Target: the transcriptional coactivator p15 (PC4) C-terminal domain-containing protein of Crassostrea gigas.

Target sequence: MSTTQCSLELGNERYIQACTLDNGERRVDIREWKSSENRQFPTKKGISLNLQLFKTLTLSIDLIDTALTKKEDLNYHIGANIFLTIKGDSPCVNIRKYWKPENEENLVPTKKGICLRPLEYLNLKLHLSSIEKAVPELETIEPCFLQDNQLGMLRFAMCNPLEYQNW

Starting minibinder: MKTEELIKKYAKQLEKYIQILAIVLSELERSSKEGDEESIRRLIRLARFIIVRIEKIIIVIIYLAKKNQ

A model of the two together, with the target as the first chain:
Amino acid sequence: MSTTQCSLELGNERYIQACTLDNGERRVDIREWKSSENRQFPTKKGISLNLQLFKTLTLSIDLIDTALTKKEDLNYHIGANIFLTIKGDSPCVNIRKYWKPENEENLVPTKKGICLRPLEYLNLKLHLSSIEKAVPELETIEPCFLQDNQLGMLRFAMCNPLEYQNW
Amino acid sequence: MKTEELIKKYAKQLEKYIQILAIVLSELERSSKEGDEESIRRLIRLARFIIVRIEKIIIVIIYLAKKNQ
């Protein structure tokens, strides 16, 4: 159960929401909803980001925009095996959790994620300031790879893809 | 903390990782001369890990530098 502080439209019944869980944890949810009889219900097509993951996403906007403009592939890990991916000529930005099958070198996508169409991604960018205003603690949050105690933390799953966890 | 201060902070962290990478590469050269294949594998994986971290920090510094304009 959660309380929503901010809900902003991305288009096509997709929303970005700043939420607070019952335990007080703040999350940013990016998700497709479905309308039924004057009510909206969340679907499984979405991703829930803690503030550290969301901060990493916001700091990666220039990287995403560069890949879109140059029509280049993007495969960028933001933490917890969540990747930002773009396939060359495709204008969609995929934010998705991956998992590593046993005895496999490559990661496999899960159903936890969302592929943002160009206008939806543009709206996400335009809403970032509103989310940051609703969640002011984001200003002081750092991605895991920027924390000072990094030598001992090189193996943390939050920062590293699953294929590096056995180091 | 101001954007310029963050850039300086993250540049110092970047310098730290570059120094660690230099140490790892020196150890890799020594392990190669000794034929220690297990050490070679571990050091290559560590070097790749450090390089990924360096790249991530650079991406953040570039973002902050553009925002500061």

All structures and binding outcomes here are computed predictions, not measurements.

## Variant 1: Y10E

The binder's Tyr10 hydrogen-bonds to target Glu142 and rests against it and Leu146. Should we expect Y10E to improve binding?

Result: No, expect a steep decline. No reliable bound pose emerges. Glutamate probably repels Glu142, and it leaves no ring to cover Leu146.

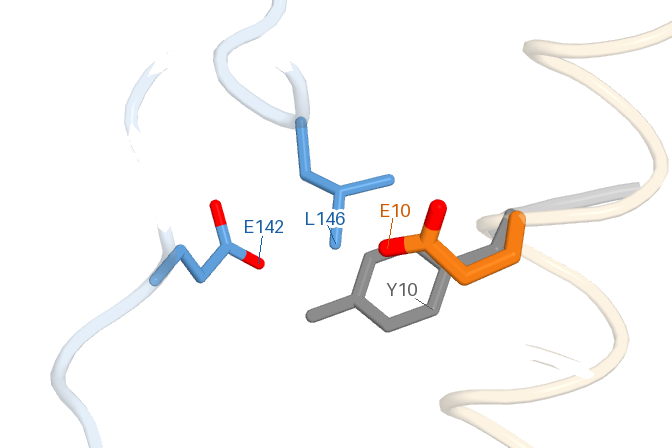
Y10E overlaid on the earlier pose near target Glu142 and Leu146, with the old side chain gray, the new one orange and target residues blue. Only one of the repeated predictions is pictured each time, with dashes for its possible hydrogen bonds; the discussion ignores those that don't recur across predictions.

## Variant 2: Y10F/I20M/R48N

Besides Tyr10, this changes binder Ile20, which touches target Leu151, and Arg48, which grazes Tyr164. How does Y10F/I20M/R48N affect the modelled bound state?

Result: It is greatly destabilised, and the binder cannot be placed with confidence. Phenylalanine lacks the hydroxyl to bond with Glu142, a plausible cause, though the other substitutions may contribute.

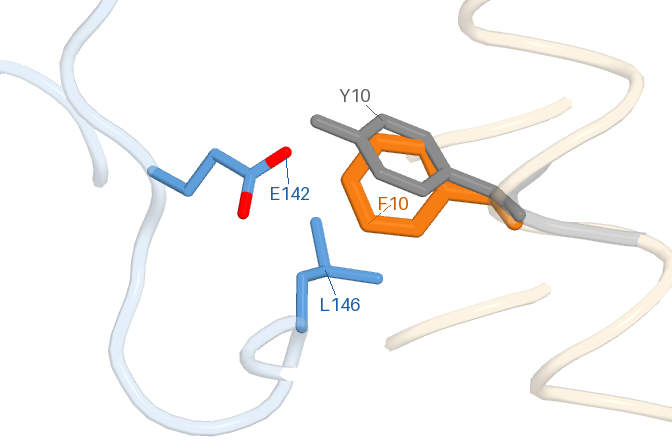
Y10F overlaid on the earlier pose, beside target Glu142 and Leu146.

## Variant 3: Y10W/I62L

Binder Tyr10 gets a larger ring, and Ile62, which only brushes target Asp62, becomes leucine. Is predicted binding tighter or looser after Y10W/I62L?

Result: Much looser, again without a dependable pose. Since Ile62 is peripheral, the likelier cause is that tryptophan cannot reproduce tyrosine's fit and hydrogen bond.

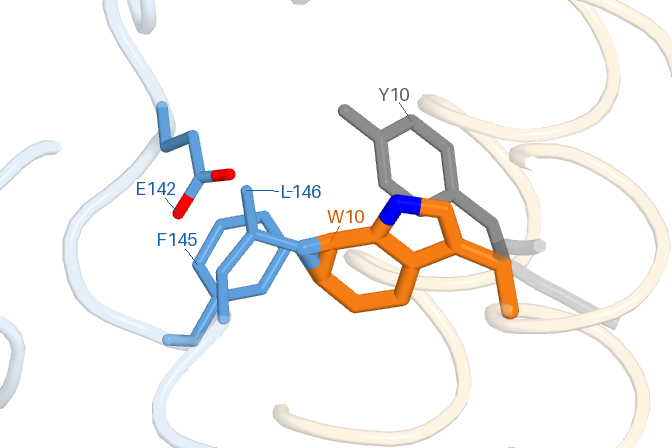
Y10W with target Glu142, Phe145 and Leu146.

## Variant 4: R53F

Binder Arg53, on the second helix, lies against target Phe145, Leu154 and Cys159 and hydrogen-bonds to the Met153 backbone. Does R53F make a weaker binder in the prediction?

Result: No, it is predicted to be stronger, and becomes the running best. Phe53 gives up the hydrogen bond and packs against Phe145 and Cys159. This nonpolar patch probably suits an aromatic ring better than a partly buried charge.

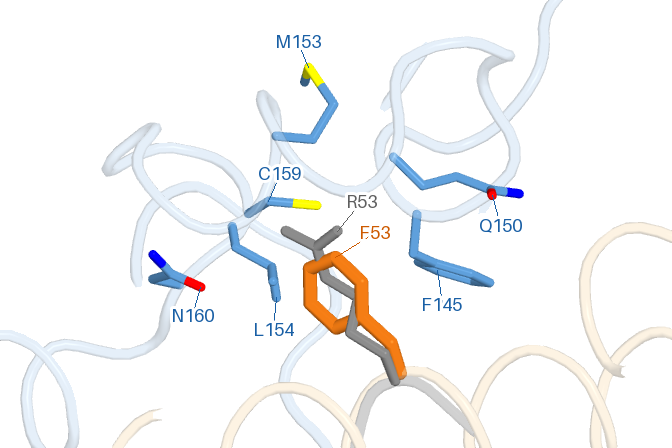
R53F among target Phe145, Met153, Leu154 and Cys159.

## Variant 5: F49H/V52M/I59A

In the running best, Phe49 and Val52 both contact target Tyr164, while Ile59 sits against Leu63 and Tyr76. Would F49H/V52M/I59A be expected to help?

Result: No, a large decline is predicted. His49 touches target Trp167 instead, Met52 touches Pro161, and Ala59 keeps only Leu63. Losing packing on both tyrosines may be responsible, but no one substitution can be singled out.

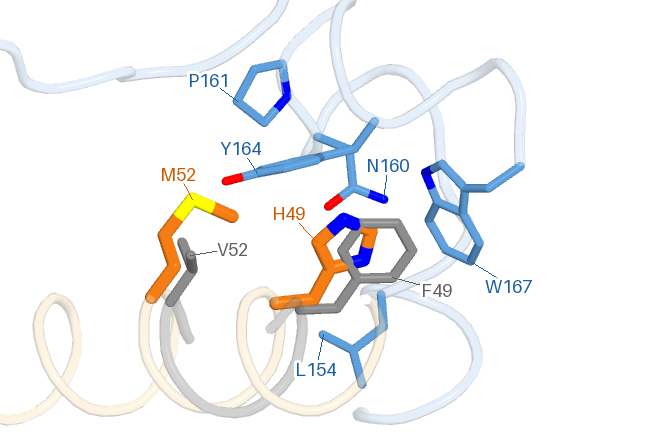
F49H and V52M near target Pro161, Tyr164 and Trp167.

## Variant 6: I50L/Y63V

Binder Ile50 has no consistent partner, and Tyr63 leans on target Leu59. What does I50L/Y63V do to the computed bound state?

Result: It is destabilised. Leu50 just reaches target Leu154, and Val63 only skims Leu59 and Asp62. Valine may be too short to replace the ring, although I50L could share the blame.

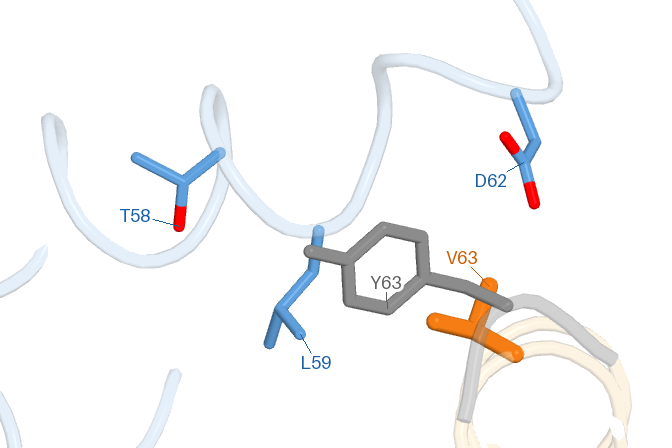
Y63V beside target Thr58, Leu59 and Asp62.

## Variant 7: R45Q/F53Y

Binder Arg45 rests on target Trp167, and Phe53 on Phe145 and Cys159. Should we expect tighter or looser binding after R45Q/F53Y?

Result: Neither, really, so the running best stands. Gln45 keeps its contact with Trp167 and adds a hydrogen bond, while Tyr53 keeps both partners and adds Phe156. Either ring seems acceptable at 53, unless the two substitutions offset each other.

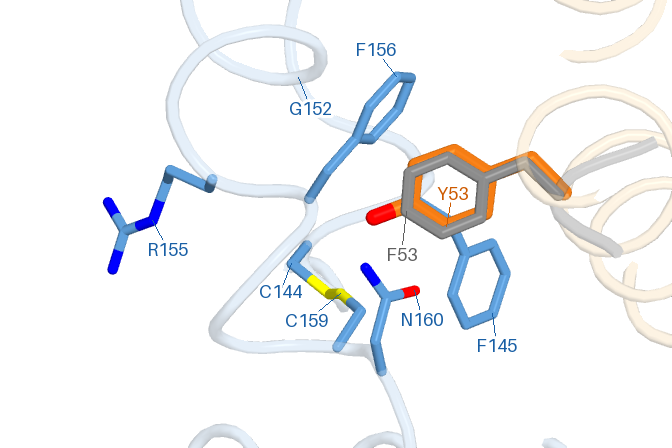
F53Y among target Phe145, Phe156 and Cys159.

## Variant 8: R42Y

Binder Arg42 makes no lasting contact with the target. Is R42Y predicted to weaken binding?

Result: No, predicted binding is about equivalent, and the substitution is not kept. Tyr42 also finds no regular partner, which probably explains the lack of effect.

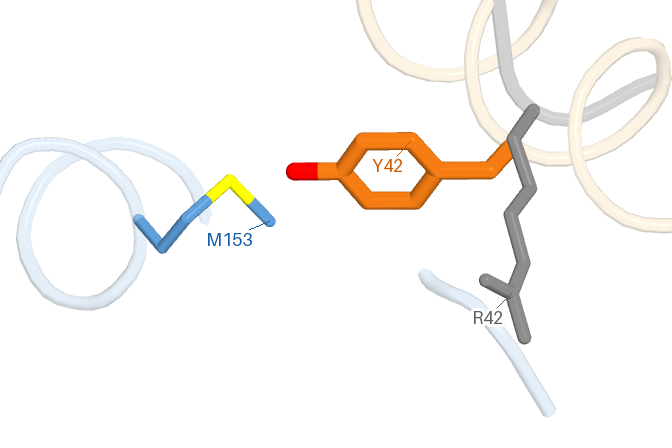
R42Y with target Met153.

## Variant 9: K56E

Binder Lys56 lies along target Tyr76 and Phe145 and hydrogen-bonds to the His77 backbone. If we introduce K56E, should we expect an improvement?

Result: No, expect a severe decline, with no trustworthy pose. Glutamate is shorter, oppositely charged and unable to donate a hydrogen bond to a backbone carbonyl, so it likely loses both the packing and the polar anchor.

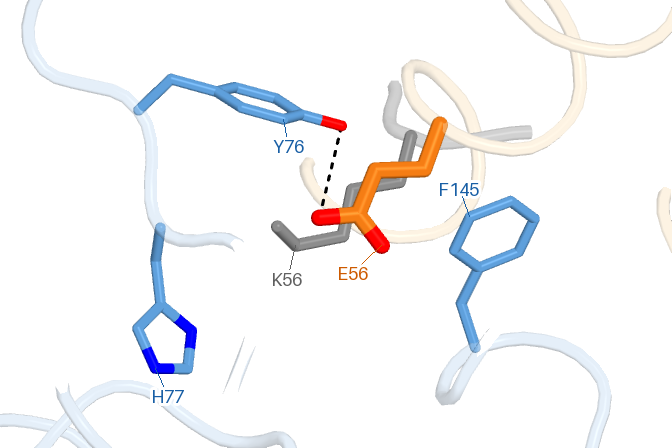
K56E near target Tyr76, His77 and Phe145.

## Variant 10: Q13F/K67R

Binder Gln13 touches target Leu146 and hydrogen-bonds to its backbone, while Lys67, near the end of the second helix, has no stable partner. How does the modelled bound state respond to Q13F/K67R?

Result: It is stabilised, and both substitutions join the running best. Phe13 spreads across target Leu146, Gln147 and Asp148. Arg67 forms a salt bridge with Asp62, while binder Lys66 loses its own. With one bridge traded for another, the ring's broader packing is the likelier benefit, though neither substitution is tested alone.

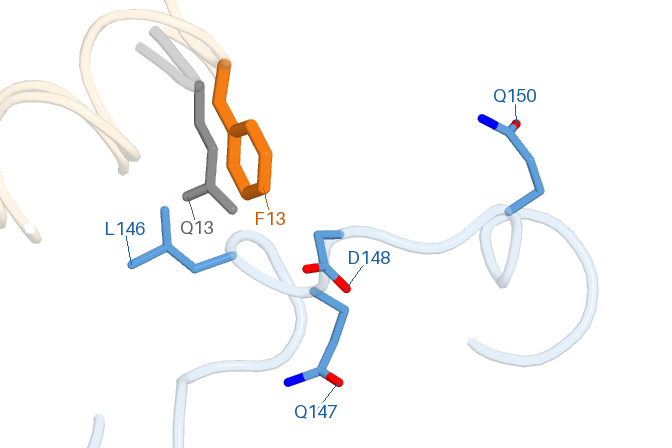
Q13F beside target Leu146, Gln147 and Asp148.

## Variant 11: R48K/F49L/I59V

Binder Arg48 now contacts target Tyr164, Phe49 meets Phe156 and Asn160, and Ile59 touches Leu63 and Tyr76. Is binding computed to tighten or loosen with R48K/F49L/I59V?

Result: It tightens in the prediction, and all three enter the running best. Lys48 stays on Tyr164, Leu49 nestles among Leu154, Asn160 and Tyr164, and Val59 makes only glancing contacts. Binder Arg45 also gains Tyr164, and Leu46 gains Leu154. Closer seating of the second helix may outweigh a new approach of binder Arg42 to the like-charged target Arg155, but the credit cannot be divided.

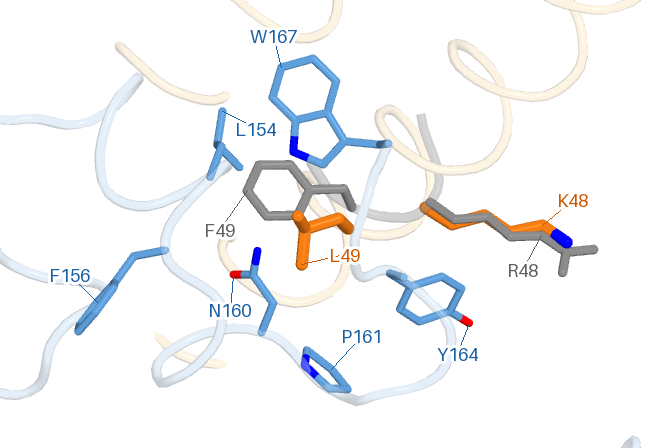
F49L and R48K near target Leu154, Asn160 and Tyr164.

## Variant 12: F13K/L49E/I57L

Binder Phe13 covers target Leu146 through Asp148, Leu49 touches Leu154, Asn160 and Tyr164, and Ile57 meets Phe145 and Leu146. Does F13K/L49E/I57L lower the expected affinity?

Result: Yes, predicted binding is far weaker, and the pose shifts. Lys13 hydrogen-bonds to the target's Gln147 backbone, Glu49 bonds to Asn160 but leaves Leu154 and Tyr164, and Leu57 scarcely reaches its partners. Binder Tyr10 and Tyr17 also lose packing. The new polar contacts, including a salt bridge from binder Arg45 to target Glu163, apparently cannot repay the lost nonpolar ones.

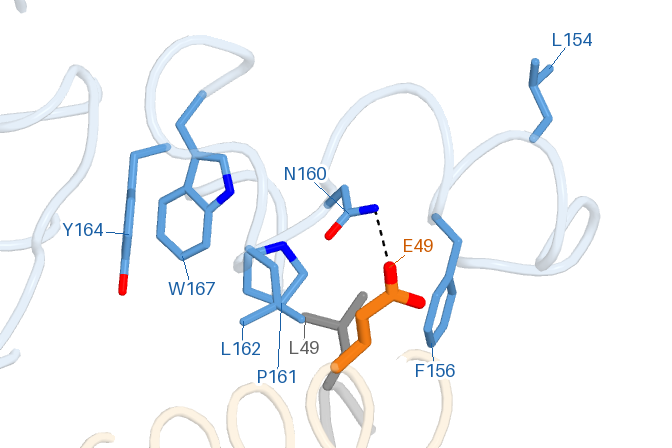
L49E among target Leu154, Phe156, Asn160, Pro161 and Leu162.

## Variant 13: Y10W/V59H/Y63K

Binder Tyr10 still holds target Glu142 and Leu146, Val59 brushes Leu59, Leu63 and Tyr76, and Tyr63 rests on Leu59. Should Y10W/V59H/Y63K improve predicted binding?

Result: No, expect a sharp decline and no credible pose. This echoes the earlier Tyr10 replacements, though placing polar side chains beside the target's leucines could also be costly.

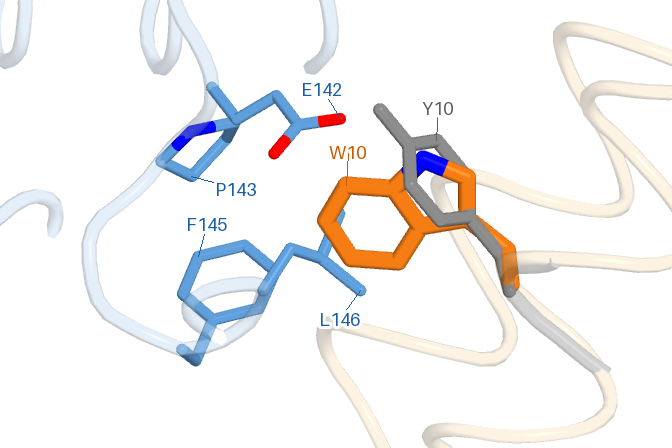
Y10W overlaid on the earlier pose, near target Glu142, Phe145 and Leu146.

## Variant 14: Y17K/I20Q

On the first helix, binder Tyr17 contacts target Gln150 and Leu154, and Ile20 contacts Leu151. How would you characterise the predicted effect of Y17K/I20Q on the bound state?

Result: It is destabilised. Lys17 only grazes Gln150, Gln20 has no steady partner, and binder Leu46 and Ile50 come off Leu154. The two target leucines probably need nonpolar cover.

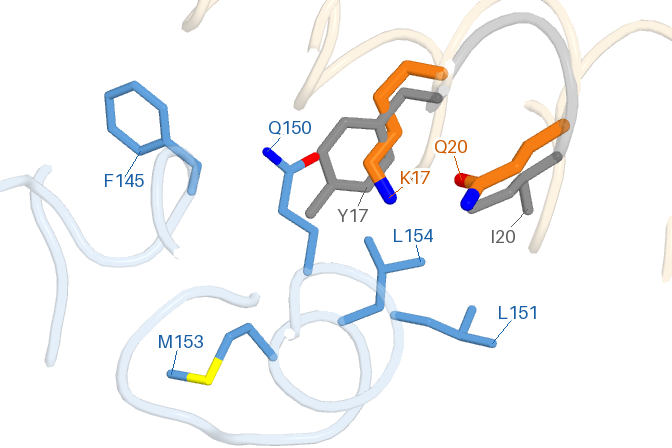
Y17K and I20Q near target Gln150, Leu151 and Leu154.

## Variant 15: L49Y

Binder Leu49 sits among target Leu154, Asn160 and Tyr164. Does the prediction show tighter or looser binding after L49Y?

Result: Looser. Tyr49 keeps Leu154 and Asn160 but loses Tyr164. Binder Tyr17 trades its packing on Leu154 for a hydrogen bond to the Gln150 backbone, and Arg42 loses its packing on Trp167. A bulky ring seems to fit here less well than leucine.

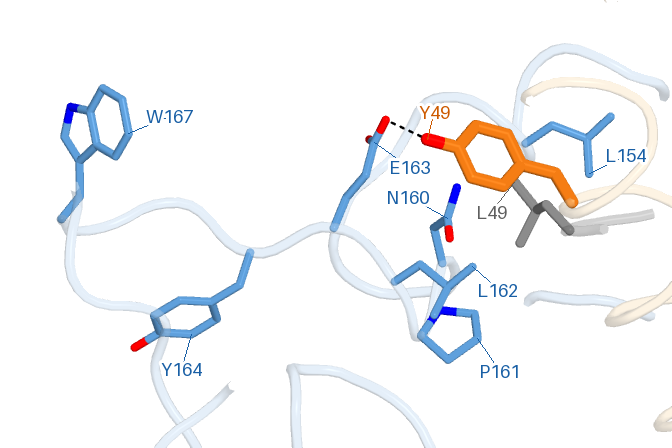
L49Y among target Leu154, Asn160 and Tyr164.

## Variant 16: F13K

Binder Phe13, lying over target Leu146, Gln147 and Asp148, now changes alone. Is F13K expected to make a weaker binder?

Result: Yes, it is predicted to be weaker. Lys13 keeps Leu146 and forms a salt bridge with Asp148, which apparently is worth less than the ring's packing. Binder Arg42 and Val52 also lose contacts. The decline is smaller than in variant 12, suggesting that L49E, I57L or both added to that loss.

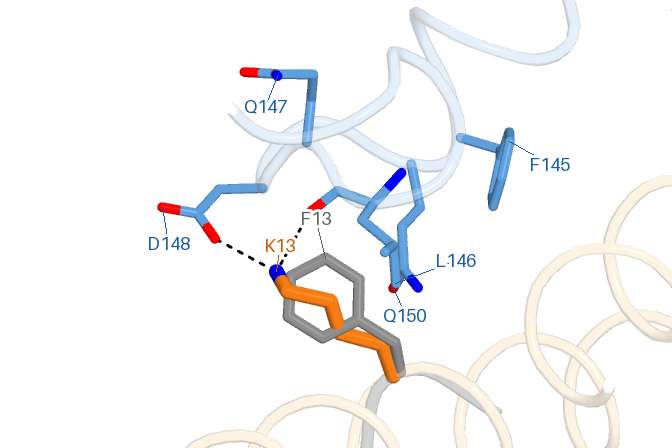
F13K beside target Leu146, Gln147 and Asp148.

## Variant 17: F13T/Y17L/V60W

Binder Phe13 and Tyr17 cover parts of the target from Leu146 to Leu154, while Val60 tucks against Leu59, Phe145 and Leu146. Would we expect F13T/Y17L/V60W to be an improvement?

Result: No, a large decline is predicted, with no convincing pose. Tryptophan may overfill valine's space, and two rings are lost as well, so the cause is uncertain.

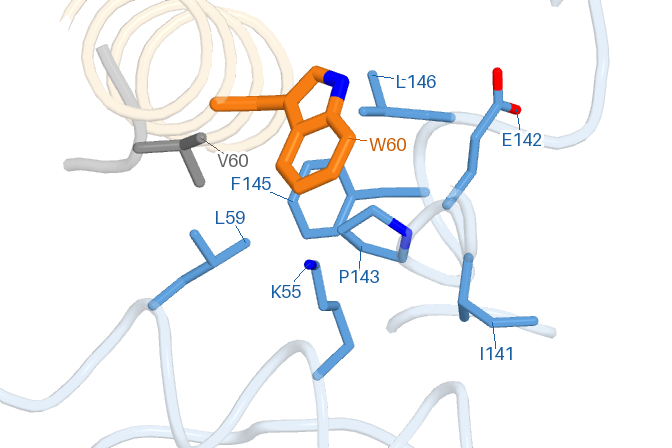
V60W among target Leu59, Phe145 and Leu146.

## The best design and what the target wants

Variant 11 is best overall. It carries Q13F/R48K/F49L/R53F/I59V/K67R, has a confidently modelled interface, and is predicted to bind far better than the start.

Final sequence: MKTEELIKKYAKFLEKYIQILAIVLSELERSSKEGDEESIRRLIRLAKLIIVFIEKIIVVIIYLAKRNQ

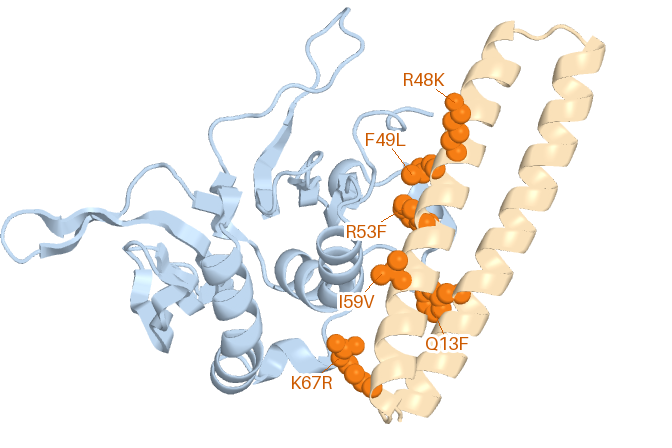
The final complex, with the target pale blue, the binder pale orange and side chains that differ from the start as orange spheres.

The predictions favor nonpolar cover for target Phe145, Leu146 and Leu154. On the binder, that means an aromatic ring at 53, leucine rather than tyrosine at 49, and phenylalanine rather than lysine at 13. Evidence from combined substitutions also supports keeping Tyr17, Ile20, Ile57, Val60 and Tyr63.

They also favor two polar anchors: binder Tyr10 on target Glu142, and binder Lys56 on the target's His77 backbone. Salt bridges from binder Lys9 to Glu142 and Arg67 to Asp62 are present, but their separate value is untested. Binder positions 42 and 45 appeared tolerant when tried.

The predictions argue against replacing Tyr10, putting glutamate at 56, or trading close packing for an extra hydrogen bond or salt bridge.